# Minibinder variants against Streptomyces acyl carrier protein

Target sequence: MNDERTAPTGPTAEAEVLAQVLEMIGAVLGEPVEDFHDGEVGRETLLHEDLDMVSIDFADLGGRLATAYGERVNMAEYFAELDLSQLMYLTVGDLVDHVVSCLQGDAAGTAGHRT

Starting binder: SSGYSYEKEAIREKDGTVSLYVDFFKDGKKVAPHYSFYGLTDKMLEELLKTMEYKISRADIIEEKLKNEPNPPQLVAVVFKVAAKMKLFKLLNQ

The structures and binding effects described here were computed, and experiments might show something different.

## Strand 3 and the central helix contacts

The first variant, Y35Q, replaced a tyrosine on binder strand 3 that only grazed target Ala80. It was predicted to improve binding greatly and became the baseline. Gln35 made no lasting target contact, but binder Lys81 now met target Ala80, and binder Val82 met target Phe79. Removing the ring may have let helix 2 settle closer.

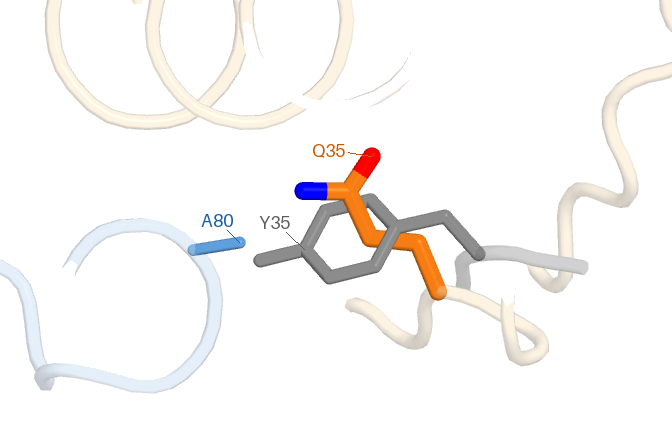
Y35Q near target Ala80, with the old side chain in gray, the new one in orange and the target in blue. These views use one predicted model apiece and draw its polar contacts as dashes; the text follows the consensus of the predictions, so the two can differ.

On binder helix 2, V79Q changed a valine that rested against target Ser55 and Ile56. The mutation was predicted to destabilize the complex severely, and no reliable bound arrangement emerged. A longer, polar side chain probably suited this close contact poorly.

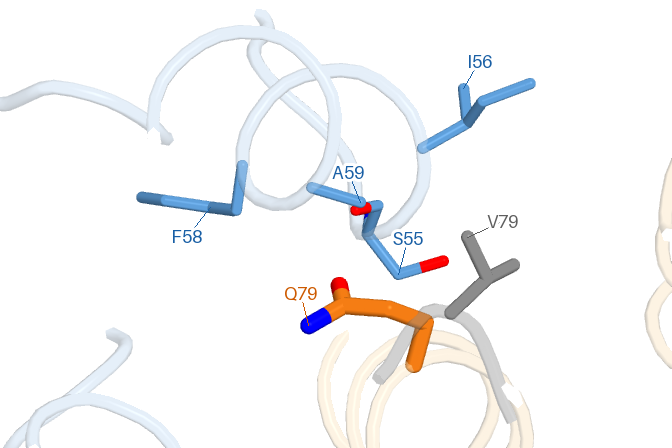
V79Q with target Ser55, Ile56, Phe58 and Ala59.

Leu66, on binder helix 1, lay against target Ala59 and Asp60. L66Y was predicted to impair binding sharply. The binder could not be placed with confidence, perhaps because the rigid ring needed more room than leucine.

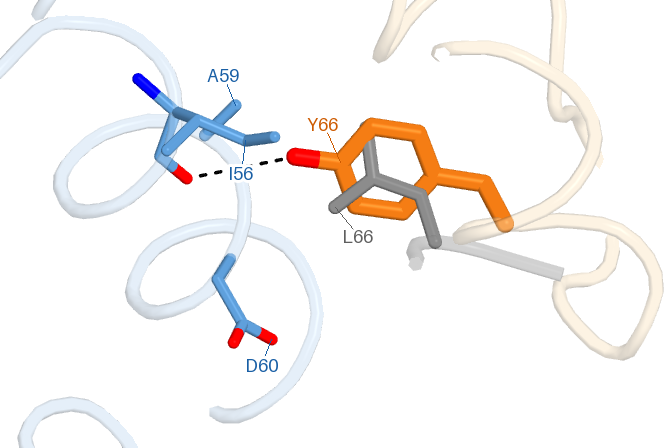
L66Y beside target Ile56, Ala59 and Asp60.

V79R put arginine in place of the binder valine touching target Ser55 and Ile56. This was predicted to destabilize the complex greatly, leaving its geometry uncertain. Together with the glutamine result, it suggested a site suited to a compact, nonpolar group.

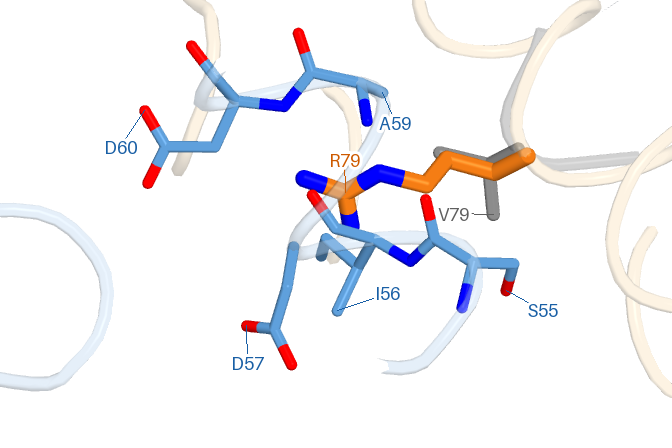
V79R laid onto the baseline pose, with target Ser55, Ile56, Asp57, Ala59 and Asp60.

V78L lengthened a binder helix 2 residue that contacted target Ala59, Ala76 and Ala80. Predicted to stabilize the complex substantially, it joined Y35Q in the baseline. Leu78 kept those neighbors and also reached target Phe79, although the contacts gained earlier by binder Lys81 and Val82 disappeared. Leucine likely filled the space among the small alanines more completely.

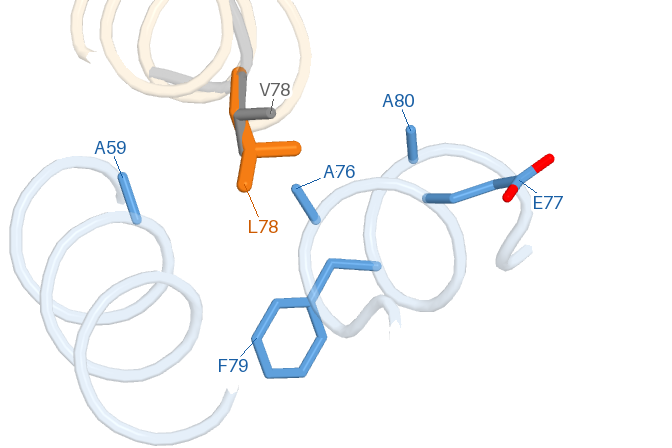
V78L among target Ala59, Ala76, Phe79 and Ala80.

## Helix 2 around target Leu84

Binder Phe89 covered target Leu84, Ser85, Met88 and Tyr89. Shrinking it with F89S was predicted to impair binding severely. No dependable pose was found, plausibly because serine could not replace the ring's broad hydrophobic surface.

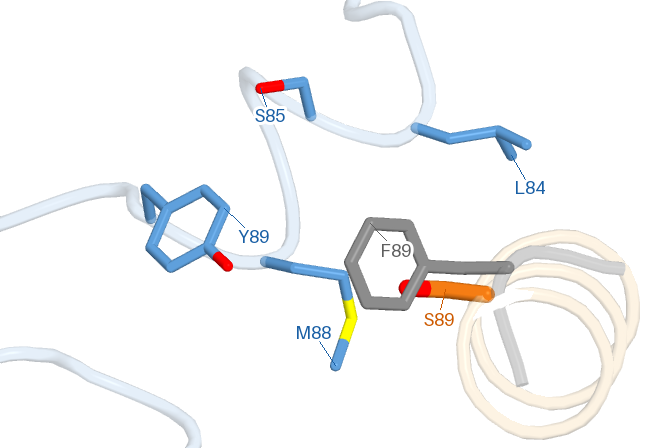
F89S with target Leu84, Ser85, Met88 and Tyr89.

F89Y added a hydroxyl to the binder ring on that same patch. The variant was predicted to impair binding, though less than serine. The new tyrosine still touched target Leu84 and Met88, but it lost Ser85 and hydrogen-bonded to target Tyr89 instead of packing against it. The bond apparently did not repay the lost packing.

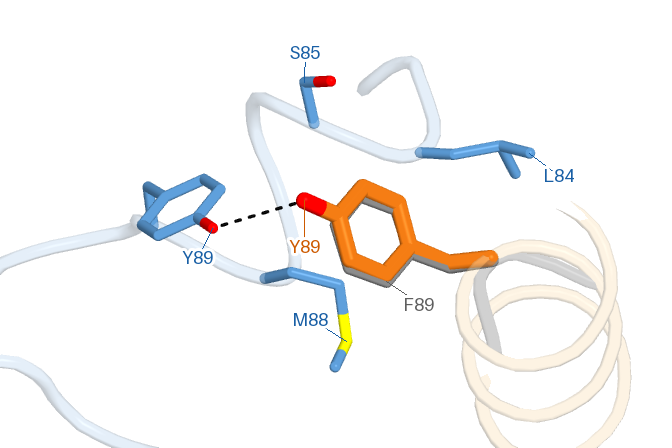
F89Y with target Leu84, Ser85, Met88 and Tyr89.

Next door, binder Leu88 leaned on target Leu84. L88D was predicted to destabilize the complex heavily, and the binding mode was left unresolved. Trading a leucine pairing for a charge beside a hydrophobic surface was the likely cost.

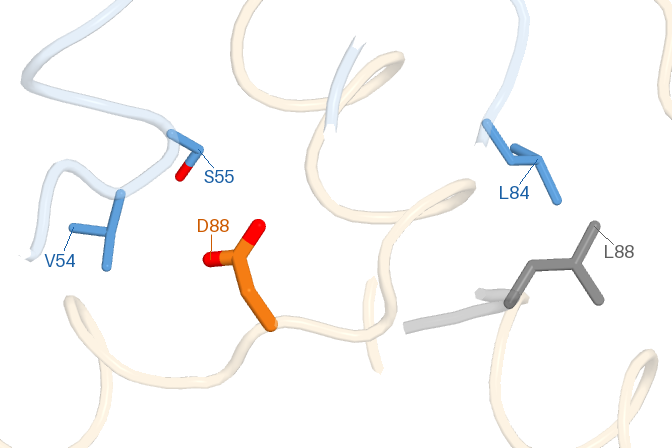
L88D superimposed on the baseline pose, with target Val54, Ser55 and Leu84.

## Helix 1 and the adjoining loop

L66M altered the binder leucine that, in this baseline, touched target Ile56, Ala59 and Asp60. It was predicted to impair binding. Met66 retained only target Ala59, while binder Pro70 lost target Gly63 and binder Leu75 lost target Ala59. Since tyrosine had also fared poorly, leucine's branched shape seemed to matter more than hydrophobicity alone.

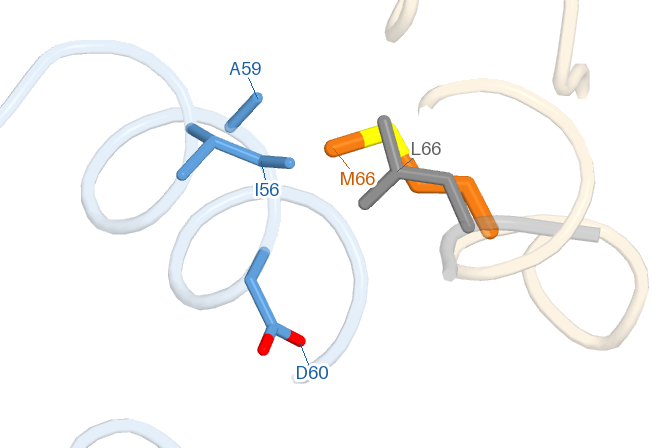
L66M beside target Ile56, Ala59 and Asp60.

In the binder loop, Glu69 contacted target Gly63 and Asp60, bringing like charges close together. E69L was predicted to improve binding and was added to the baseline. Leu69 lay against target Asp60, Gly63 and Arg64. It probably relieved the repulsion while offering a nonpolar surface to the arginine's hydrocarbon stem.

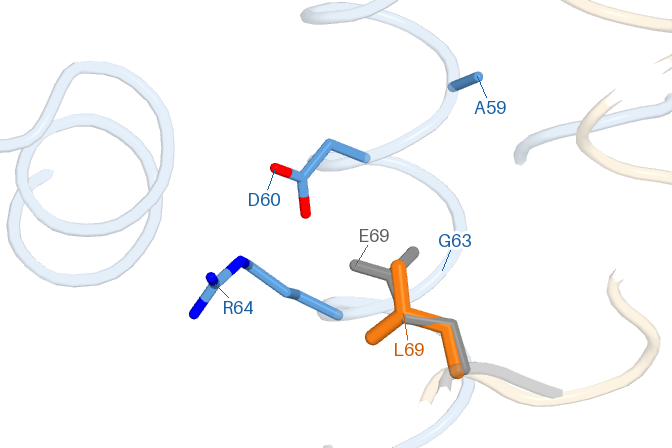
E69L with target Ala59, Asp60, Gly63 and Arg64.

K65T shortened a binder helix 1 lysine that touched target Ile56. Binding was predicted to stay about the same, so the baseline kept lysine. Thr65 reached the same isoleucine, suggesting that this contact needed neither length nor charge.

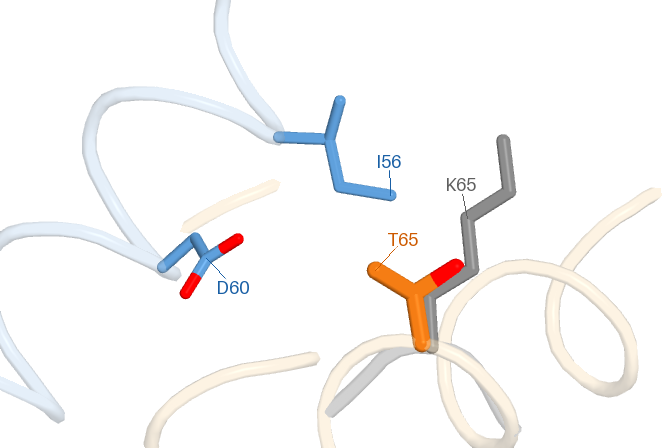
K65T near target Ile56 and Asp60.

## Helix 2 and the loop before strand 3

Binder Leu92, near the tip of helix 2, only brushed target Leu84. L92R was predicted to leave the complex about as stable as before and was not retained. Arg92 made similarly faint contact, so the position probably faced mostly solvent.

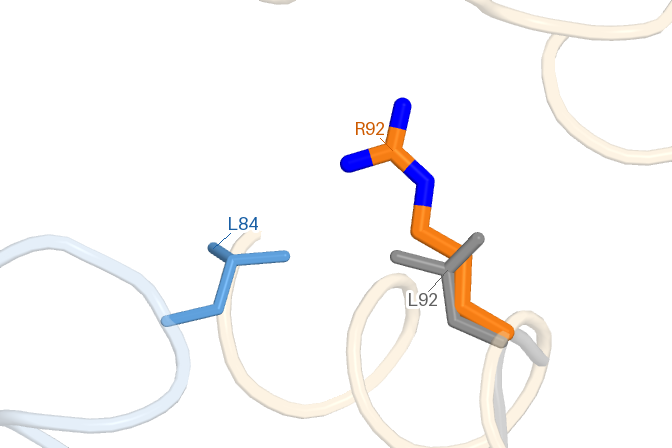
L92R near target Leu84.

H34P introduced proline at a binder loop histidine with no persistent target contact. Predicted binding hardly moved, and the baseline stood. Pro34 also lacked a steady partner, and restricting the backbone here seemed to matter little.

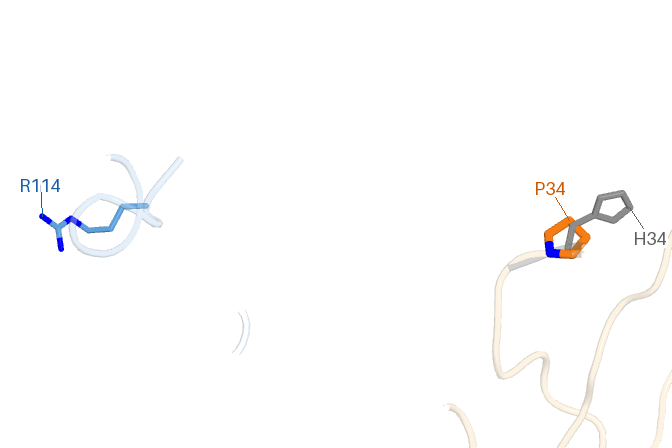
H34P shown with target Arg114.

H34S swapped the same unengaged histidine for a small polar residue. It was predicted neither to improve nor to impair binding appreciably, and was set aside. Ser34 formed no lasting contact either, which likely explained the indifference.

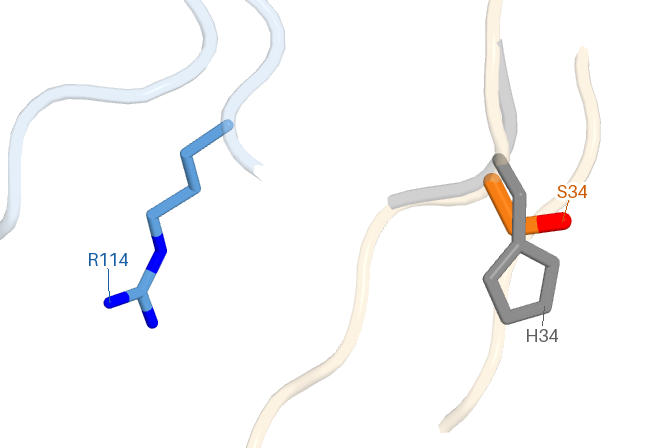
H34S shown with target Arg114.

On helix 2, binder Lys85 hydrogen-bonded to the backbone of target Ala80 and Leu82 while lying along target Leu84 and Leu87. K85R was predicted to destabilize the complex. Arg85 preserved these contacts except for the bond to Leu82. Its flat guanidinium group may have fitted the backbone carbonyls less well than lysine's compact amine, despite the equal charge.

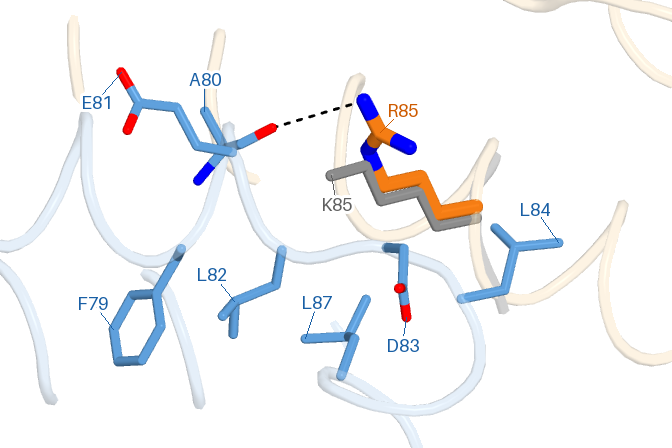
K85R with target Ala80, Leu82, Leu84, Leu87 and their neighbors.

H34Q placed glutamine at the binder loop site where histidine had no regular target partner. The complex was predicted to be essentially unaffected, and histidine stayed. Like proline and serine, Gln34 made no sustained contact, consistent with a position outside the interface.

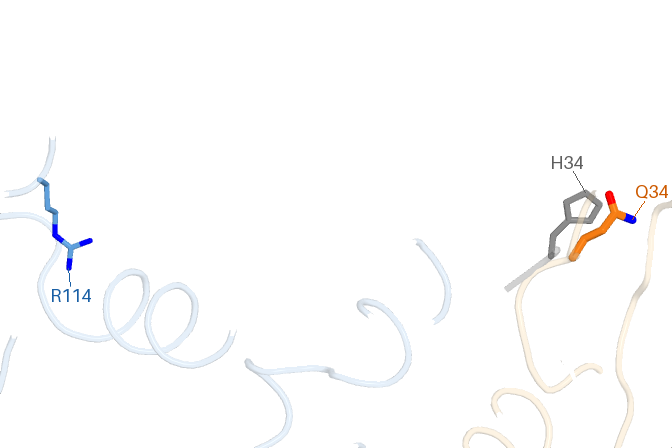
H34Q shown with target Arg114.

## The whole interface

The best design carried Y35Q, V78L and E69L, which together were predicted to improve binding greatly over the start, with a confidently modelled interface.

Final binder: SSGYSYEKEAIREKDGTVSLYVDFFKDGKKVAPHQSFYGLTDKMLEELLKTMEYKISRADIIEEKLKNLPNPPQLVALVFKVAAKMKLFKLLNQ

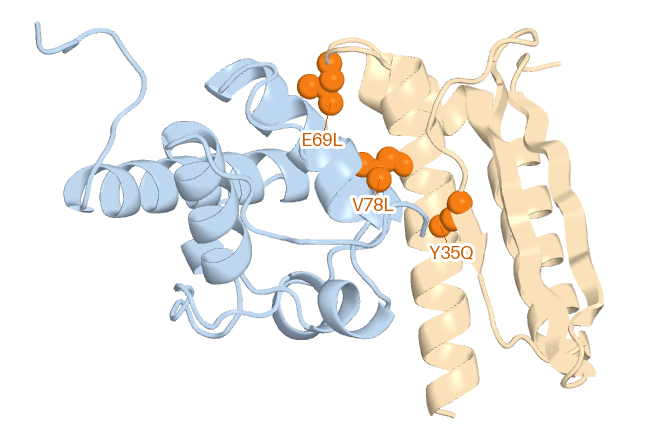
The final complex, with the target in pale blue, the binder in pale orange and the side chains that differ from the start as orange spheres.

The predictions favored a largely hydrophobic binder face with closely matched side-chain shapes. Along the target helix from Ser55 to Arg64, this meant a compact valine at binder position 79, a branched leucine at 66, and leucine over glutamate at 69, near target Asp60. Binder Leu78 was preferred to valine among the target's alanines and Phe79, while glutamine was preferred to the bulkier tyrosine at binder position 35.

Around target Leu84, the predictions favored binder Leu88 and Phe89 for nonpolar packing, and Lys85 for hydrogen bonds to the target backbone. Binder Pro70, Gln74, Leu75, Val82 and Met86 also lined the interface but were never varied, whereas positions 34, 65 and 92 tolerated the mutations tried.

The binder changes predicted to be worth avoiding were long polar or charged residues at 79, tyrosine or methionine at 66, aspartate at 88 and serine at 89. Even the conservative K85R and F89Y were predicted to impair binding.